Student: The target is a response regulatory domain-containing protein from Pseudomonadota, possibly a single domain of it: MLKAVIVDGNAVSRSMLGTVLADGSYEVVGATHTSALGYGLAIKHRPHVICIAREQVEDGNNVVEQLRAELPKTLIFLVSGTLDAQAVQSAAARGVHGFIVKPFKADTVLKTIRNTVIAFVKKQQASAAKPD

The starting binder is an antibody Fv, numbered sequentially along each chain: VH: EVQLVQSGAEVKKPGSSVKVSCKASGGILFYYIFSWVRQAPGQGLEWMGVIAVAIDETNYAQKFQGRVTITADESTSTAYMELSSLRSEDTAVYYCARSILIGNNDHYWGQGTLVTVSS VL: NFMLTQPHSVSESPGKTVTISCTRSSGSIHSGELQWYQQRPGSAPTTVIYEGSKRPSGVPDRFSGSIDSSSNSASLTISGLKTEDEADYYCQSRDSSLGFWVFGGGTKLTVL

The two are predicted to dock like this:
């Protein structure tokens, strides 16, 4: 079963996303409210997917950069109630792989994760094919 | 925790086909990469081909081009390898092996399926 | 395409250390796509090293893997040899995660 970690300061959002992921056959191996504790869970469990609320992505602790350095194959999703183009561009530049919008719709969340995996695999395949 | 369970041993006649199954437990098949590997009696491991389920893309070893078909069925969490136009030299144990591109990417093997080709 | 060359056999006494080599014929050897498998007689292969040097859960730390870029080779080192380590060992690599797998010819380890 694929492992997921959830980082969100809002307990209701953590619980709802946890249910969506579990129903999608993910094992939620940890859920917490701070970026520092979330990083600790990620290092301990080495999840396939980590979902981080925008507030914890933008809290100044550089959790995305730390995860990208230590867990380069872990997919990072930013979770927010609103996403504008500037927020998406800024998060993608930091290394966030995908975006999940509140309120959670189970089909949409799971499709977002699947589409992000497809893009990641294609990017890895294209990089390996380069002759240099 | 991750287990790959293959279909049982088969005895086949020359010129026929065999389809070996590999059921993955405890996961979403979409994220897996499956390779099929065979081992003739007393010989080393021989790679046959691969499927990346997420992008529905296959690559086959040149030796098996035109005879091998690798597929996956997400609804049953099962990968398949079909080898046609069987000959006696196709007698081997056939293994499925699973890897994954995201997260911690170690490799897992099925128990093997003996296919005997005899007249 | 490239080849991976292993010695046909190695032997060593219990408690000692053995190293099994795996040399790549062309192109640079890459730790990210290099695995070592153990196969005991009558059994399926199992992974003892992946991504050059990482151990799967349950593999003892006396198994270690390394890459030597200058000789374009990988090594599997087994310290504190036990009789249960007697098996065939295969290295395997590829140029990309979706590329063709290449196996070494295998090495029979005998523990005397």
């Amino acid at each position: 079963m694929l492992k997921a970690v959830i980082v969100d300061g809002n307990a209701v959002s953590r619980s709802m996303l946890g249910t969506v992921l579990a129903d999608g056959s993910y094992e939620v191996v940890g859920a917490t409210h701070t970026s520092a504790l979330g990083y600790g869970l990620a290092i301990k469990h080495r999840p396939h997917v980590i979902c981080i609320a925008r507030e914890q992505v933008e809290d100044g602790n550089n959790v995305v950069e730390q995860l990208r350095a230590e867990l380069p194959k872990t997919l990072i999703f930013l979770v927010s109630g609103t996403l504008d183009a500037q927020a998406v561009q800024s998060a993608a530049a930091r290394g966030v792989h995908g975006f999940i919008v509140k309120p959670f719709k189970a089909d949409t969340v799971l499709k977002t994760i699947r589409n992000t995996v497809i893009a990641f695999v294609k990017k890895q395949q294209a990089s390996a094919a380069k002759p240099d | 925790e991750v287990q790959l369970v293959q279909s049982g041993a088969e005895v086949k006649k020359p010129g026929s086909s065999v389809k070996v199954s590999c059921k993955a437990s405890g996961g979403i098949l979409f994220y897996y990469i499956f390779s099929w590997v065979r081992q003739a009696p007393g010989q080393g491991l021989e790679w046959m081909g691969v499927i990346a389920v997420a992008i529905d893309e296959t690559n086959y070893a040149q030796k098996f081009q035109g005879r091998v078909t690798i597929t996956a069925d997400e609804s049953t969490s099962t990968a398949y390898m079909e080898l046609s136009s069987l000959r006696s030299e196709d007698t081997a144990v056939y293994y499925c092996a699973r890897s994954i591109l995201i997260g911690n990417n170690d490799h897992y093997w099925g128990q093997g399926t003996l296919v005997t080709v005899s007249s | 395409n490239f080849m991976l060359t292993q010695p046909h056999s190695v032997s060593e006494s219990p408690g000692k250390t053995v190293t099994i080599s795996c040399t790549r014929s062309s192109g640079s050897i890459h730790s990210g796509e290099l695995q070592w498998y153990q196969q005991r007689p009558g059994s399926a292969p199992t992974t003892v090293i992946y991504e050059g040097s990482k151990r799967p859960s349950g593999v003892p730390d006396r198994f270690s893997g390394s890459i030597d870029s200058s000789s374009n080779s990988a090594s599997l080192t087994i310290s504190g040899l036990k009789t249960e380590d007697e098996a065939d060992y295969y290295c395997q690599s590829r140029d990309s995660s979706l590329g063709f797998w290449v196996f070494g010819g295998g090495t029979k380890l005998t523990v005397l």

Where does it sit?

Tutor: Against a target helix bearing Arg114, Val117, Ile118, Phe120 and Val121, and nearby residues including His48, Lys73 and Leu75. Every interface here is modelled, and every effect on binding is predicted from those models rather than measured.

Student: Take heavy glycine 27 to aspartate with heavy isoleucine 55 to arginine. The glycine grazes target Met1, and the isoleucine rests on target Lys122.

Tutor: This variant is predicted to be tolerated, without gain, so the start stays. The pose changes, with the aspartate pairing with target Lys73 and the arginine with target Glu27, so it says little about the original contacts.

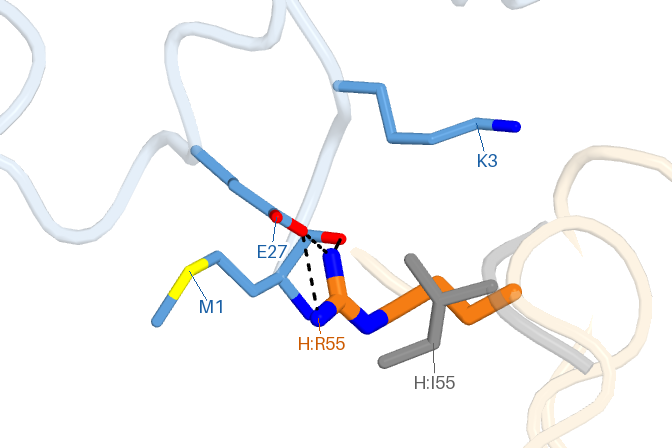
Heavy isoleucine 55 to arginine near target Met1, Lys3 and Glu27, with the old binder overlaid on the new pose (old side chain gray, new orange, target blue). These views use one predicted model apiece and draw its polar contacts as dashes; the text counts only contacts that most of the models share.

Student: What about heavy asparagine 104 to aspartate and light lysine 54 to arginine? The asparagine brushes target Arg46; the lysine has no lasting contact.

Tutor: The pair is predicted to be strongly advantageous and becomes the best design so far. Heavy Asp104 and light Glu51 both form salt bridges with target Arg46. These probably outweigh the like charge of light Arg54 lying against it, though neither edit is isolated.

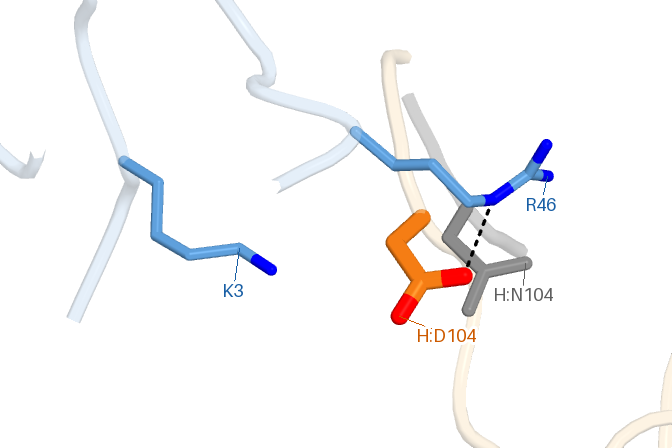
Heavy asparagine 104 to aspartate, with target Lys3 and Arg46.

Student: And heavy tyrosine 31 to asparagine? The tyrosine contacts target Leu2, Tyr26 and Val117, hydrogen bonding to Tyr26.

Tutor: That is predicted to be severely damaging. Asparagine keeps only the Leu2 contact, and seems too short and polar to replace the ring.

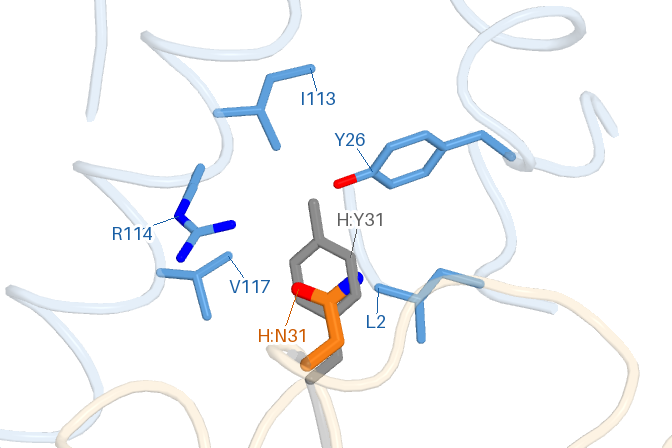
Heavy tyrosine 31 to asparagine, beside target Leu2, Tyr26 and Val117.

Student: Consider heavy glutamate 57 to threonine, heavy isoleucine 102 to leucine and light glutamate 33 to leucine. On the target, the originals respectively hydrogen bond to Gln125, nestle against His48, Leu75 and Phe120, and pair with Lys73.

Tutor: Together they are predicted to be very damaging. Heavy Leu102 keeps the packing, but both glutamates' bonds disappear, as does heavy Gly103's backbone bond to Lys73. Those polar losses are the likelier cause.

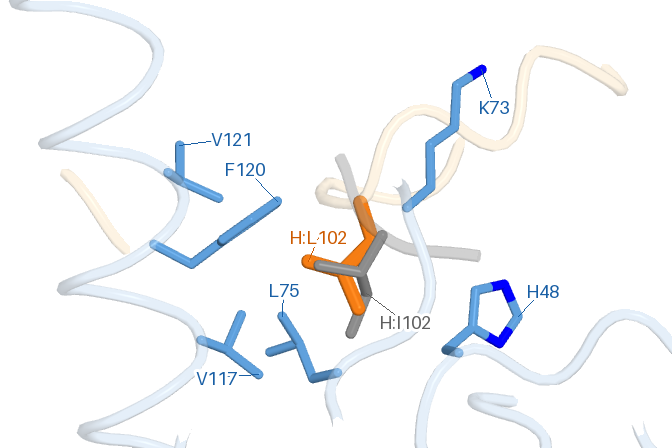
Heavy isoleucine 102 to leucine, among target His48, Leu75 and Phe120.

Student: Heavy phenylalanine 30 to lysine, with heavy tyrosine 31 to histidine? The phenylalanine covers target Arg114, Val117 and Ile118, the tyrosine Leu2, Tyr26 and Val117.

Tutor: It is predicted to be severely damaging. No reliable pose emerges, perhaps because both rings' nonpolar packing is disturbed at once.

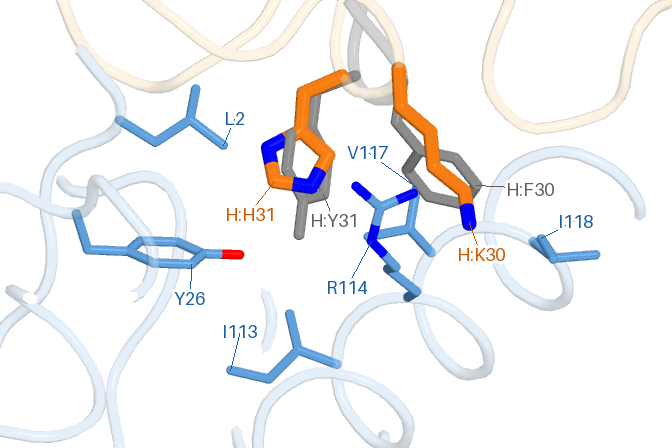
Heavy phenylalanine 30 to lysine and tyrosine 31 to histidine, overlaid on the earlier pose near target Tyr26 and Arg114.

Student: How about heavy leucine 101 to tryptophan and light aspartate 95 to lysine? The leucine meets target Val121; the aspartate lies against like-charged target Asp132.

Tutor: This combination is predicted to be damaging. Tryptophan still meets Val121, lysine hardly reaches Asp132, and light Glu33 loses its salt bridge to target Lys73. The added bulk may shift neighbouring loops.

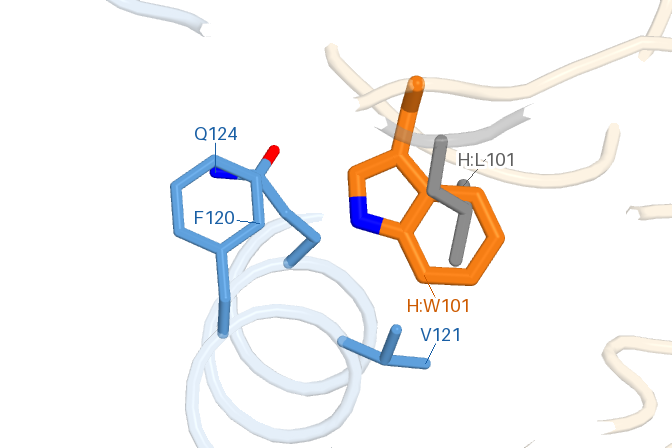
Heavy leucine 101 to tryptophan, with target Phe120, Val121 and Gln124.

Student: Now heavy glycine 103 to phenylalanine and light glycine 99 to threonine. Only the heavy glycine engages the target, through a backbone hydrogen bond to Lys73.

Tutor: These are predicted to be highly damaging. The ring lies against target Pro47, His48 and Lys73, but the backbone bond and both salt bridges to target Arg46 vanish, suggesting a displaced loop.

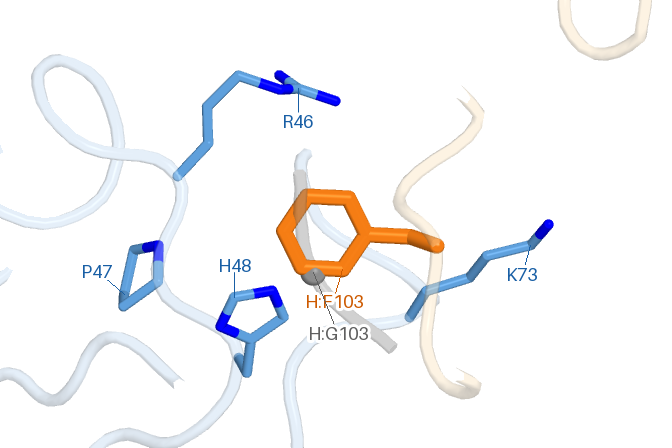
Heavy glycine 103 to phenylalanine near target Pro47, His48 and Lys73, with the old binder overlaid on the new pose.

Student: What of heavy leucine 101 to isoleucine, at the contact with target Val121?

Tutor: It is predicted to be tolerated, but is not carried forward. Isoleucine also reaches target Phe120 and Gln124, so extra contacts need not bring a gain.

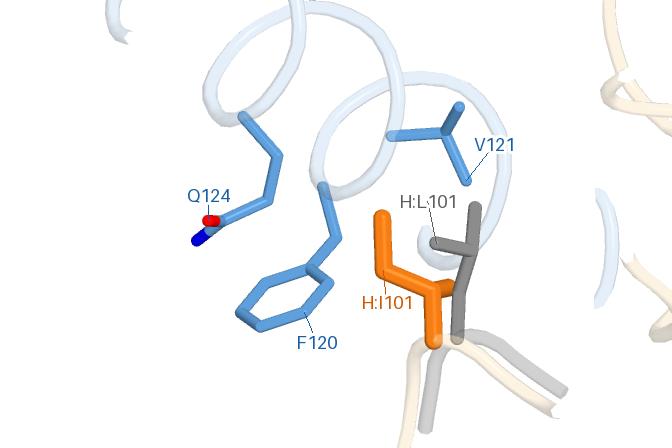
Heavy leucine 101 to isoleucine, beside target Phe120, Val121 and Gln124.

Student: Suppose the heavy chain takes alanine 54 to valine, glutamate 57 to threonine and isoleucine 100 to glycine. On the target, the alanine skims Val117 and Ile118, the glutamate bonds to Gln125, and the isoleucine grazes Leu2 and His48.

Tutor: The trio is predicted to be damaging. Valine packs against target Ile118 and Val121, but the Gln125 bond goes, along with heavy Tyr31's bond to target Tyr26. Glycine may also loosen its loop; the blame cannot be divided.

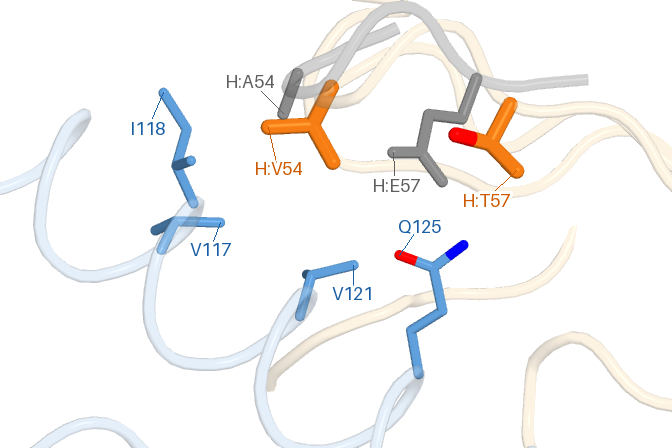
Heavy alanine 54 to valine and glutamate 57 to threonine, with target Ile118, Val121 and Gln125.

Student: And heavy isoleucine 55 to tryptophan? The isoleucine now sits against target Ile118, Val121 and Lys122.

Tutor: Tryptophan is predicted to be very damaging. The binder has no dependable placement, plausibly because the rigid ring cannot fit against the helix.

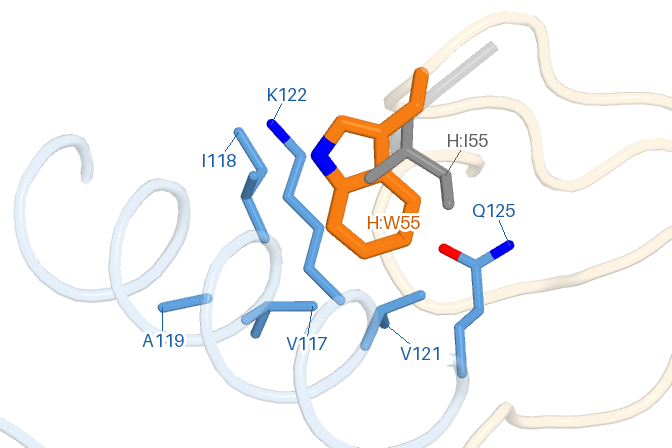
Heavy isoleucine 55 to tryptophan, overlaid on the earlier pose near target Ile118, Val121 and Lys122.

Student: What does heavy glycine 103 to phenylalanine do alone, given the glycine's backbone bond to target Lys73?

Tutor: Alone, too, it is predicted to be highly damaging. The bond is lost, and the ring takes over target His48 and Leu75 from heavy Ile102. There seems to be no room for it without rearrangement.

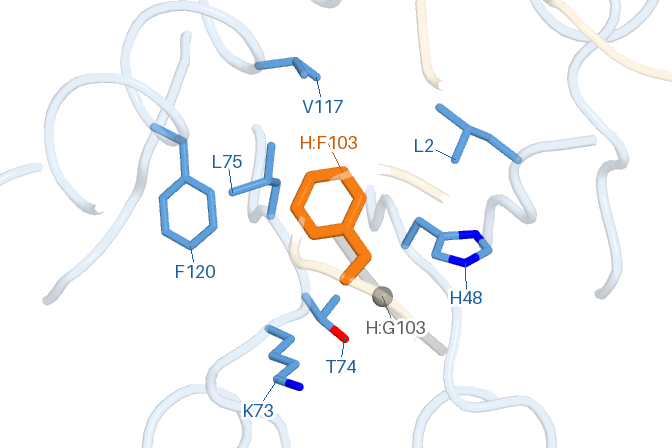
Heavy glycine 103 to phenylalanine, among target His48, Lys73 and Leu75.

Student: Take three edits in the third heavy binding loop: isoleucine 100 to alanine, leucine 101 to valine and isoleucine 102 to leucine. The first brushes target Leu2 and His48, the second meets Val121, and the third His48, Leu75 and Phe120.

Tutor: The set is predicted to be tolerated, leaving the best design so far unchanged. Alanine loses contact, while valine and leucine preserve the hydrophobic packing, which probably matters more.

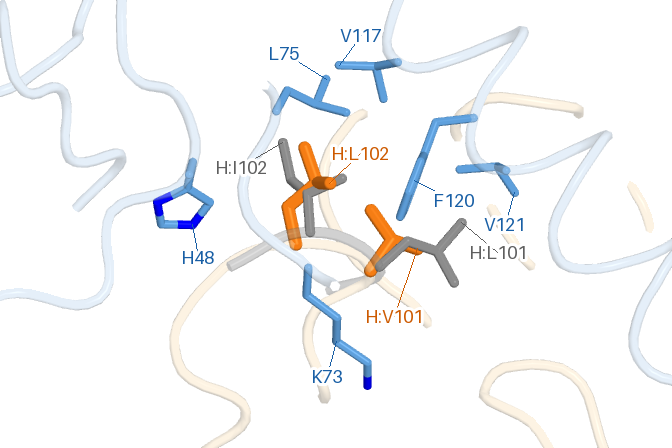
Heavy leucine 101 to valine and isoleucine 102 to leucine, with target Leu75, Phe120 and Val121.

Student: Heavy isoleucine 102 to glutamine, plus light glutamate 51 to tryptophan? The isoleucine occupies that same patch, and the glutamate pairs with target Arg46.

Tutor: This variant is predicted to be severely damaging, with no trustworthy pose. Burying a polar amide, removing the salt bridge, or both could be responsible.

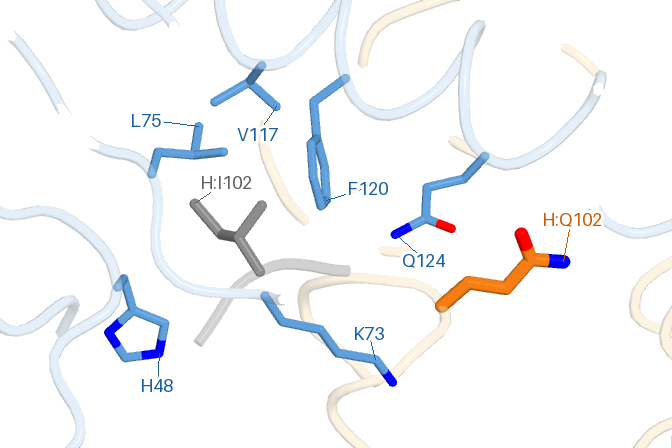
Heavy isoleucine 102 to glutamine, overlaid on the earlier pose near target His48, Leu75 and Phe120.

Student: What about heavy alanine 52 to isoleucine, heavy asparagine 105 to aspartate and light histidine 30 to serine? None of the originals touches the target consistently.

Tutor: They are predicted to be advantageous, and all join the best design so far. Isoleucine reaches target Gln125, aspartate just approaches target Lys73, and serine stays clear. Added packing or complementary charge may help, but no edit is isolated.

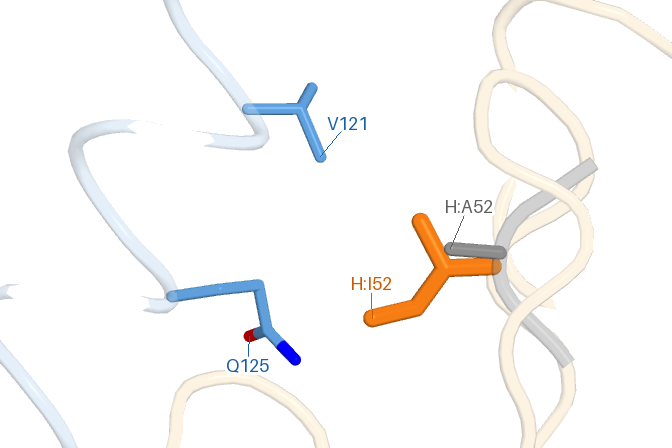
Heavy alanine 52 to isoleucine, beside target Val121 and Gln125.

Student: How does heavy isoleucine 102 to arginine fare? The isoleucine lies against target His48, Leu75 and Phe120.

Tutor: Arginine is predicted to be severely damaging, and no convincing pose appears. A long, charged side chain probably suits this largely nonpolar patch poorly.

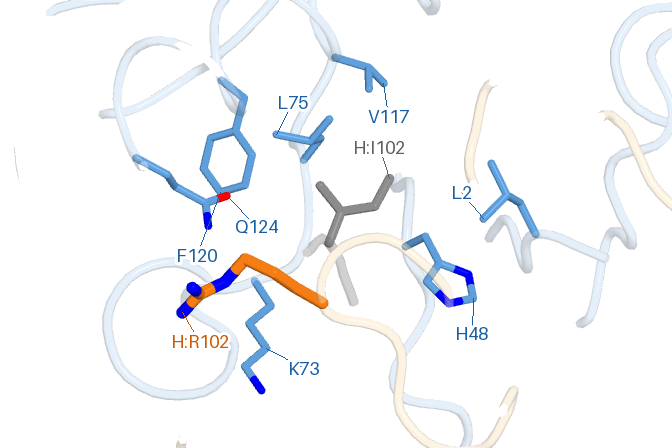
Heavy isoleucine 102 to arginine, overlaid on the earlier pose near target His48, Leu75 and Phe120.

Student: And heavy phenylalanine 30 to lysine by itself? The ring still covers target Arg114, Val117 and Ile118.

Tutor: That edit is predicted to be very damaging. Lysine retains only Arg114, apparently trading hydrophobic contact for repulsion between positive charges.

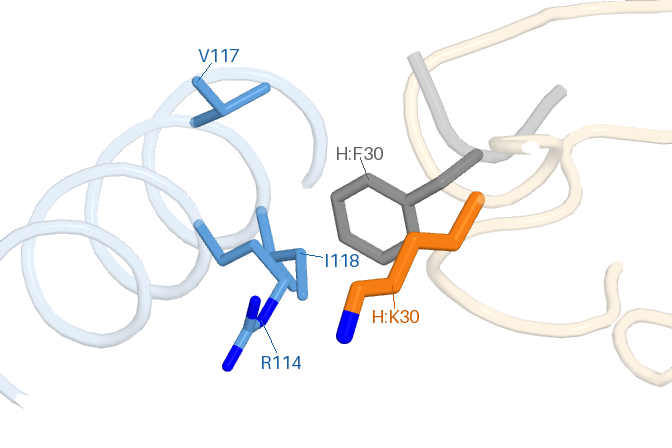
Heavy phenylalanine 30 to lysine, with target Arg114, Val117 and Ile118.

Student: What about heavy leucine 101 to valine alone? The leucine rests on target Val121.

Tutor: Valine is predicted to be advantageous and is carried forward. It keeps the Val121 contact, while a few contacts elsewhere disappear. A compact side chain may sit more easily here, but the contacts do not explain the gain.

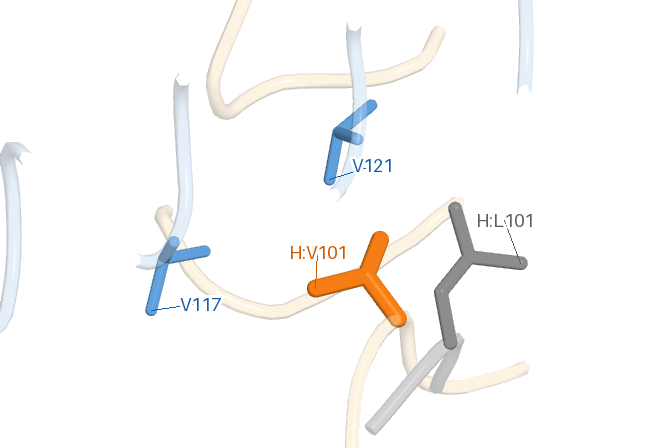
Heavy leucine 101 to valine, beside target Val117 and Val121.

Student: Which design is best overall?

Tutor: That one, which is predicted to bind far better than the start. It carries heavy Ile52, Val101, Asp104 and Asp105, with light Ser30 and Arg54: VH: EVQLVQSGAEVKKPGSSVKVSCKASGGILFYYIFSWVRQAPGQGLEWMGVIIVAIDETNYAQKFQGRVTITADESTSTAYMELSSLRSEDTAVYYCARSIVIGDDDHYWGQGTLVTVSS VL: NFMLTQPHSVSESPGKTVTISCTRSSGSISSGELQWYQQRPGSAPTTVIYEGSRRPSGVPDRFSGSIDSSSNSASLTISGLKTEDEADYYCQSRDSSLGFWVFGGGTKLTVL

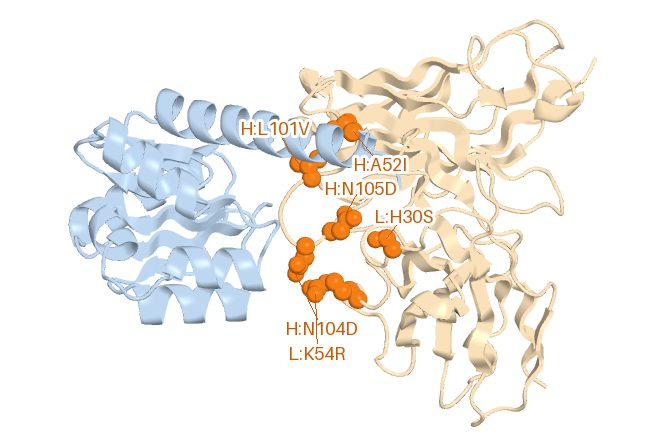
The whole final complex, target pale blue and binder pale orange, with side chains that differ from the start as orange spheres.

Student: So what does this target want from a binder?

Tutor: The predictions favor a close-fitting hydrophobic core. That means aromatic heavy Phe30 and Tyr31 around target Val117, a modest aliphatic residue at heavy 101, preferably valine, against target Val121, and isoleucine or leucine at heavy 102 against target His48, Leu75 and Phe120. Around that core, they favor heavy Gly103 for its backbone bond to target Lys73 and, on the evidence of combined edits, acidic residues at heavy 104 and light 51 facing target Arg46. They disfavor large rings at heavy 55 and 103, and possibly 101, as well as lysine at heavy 30, asparagine at heavy 31, and polar or charged side chains at heavy 102.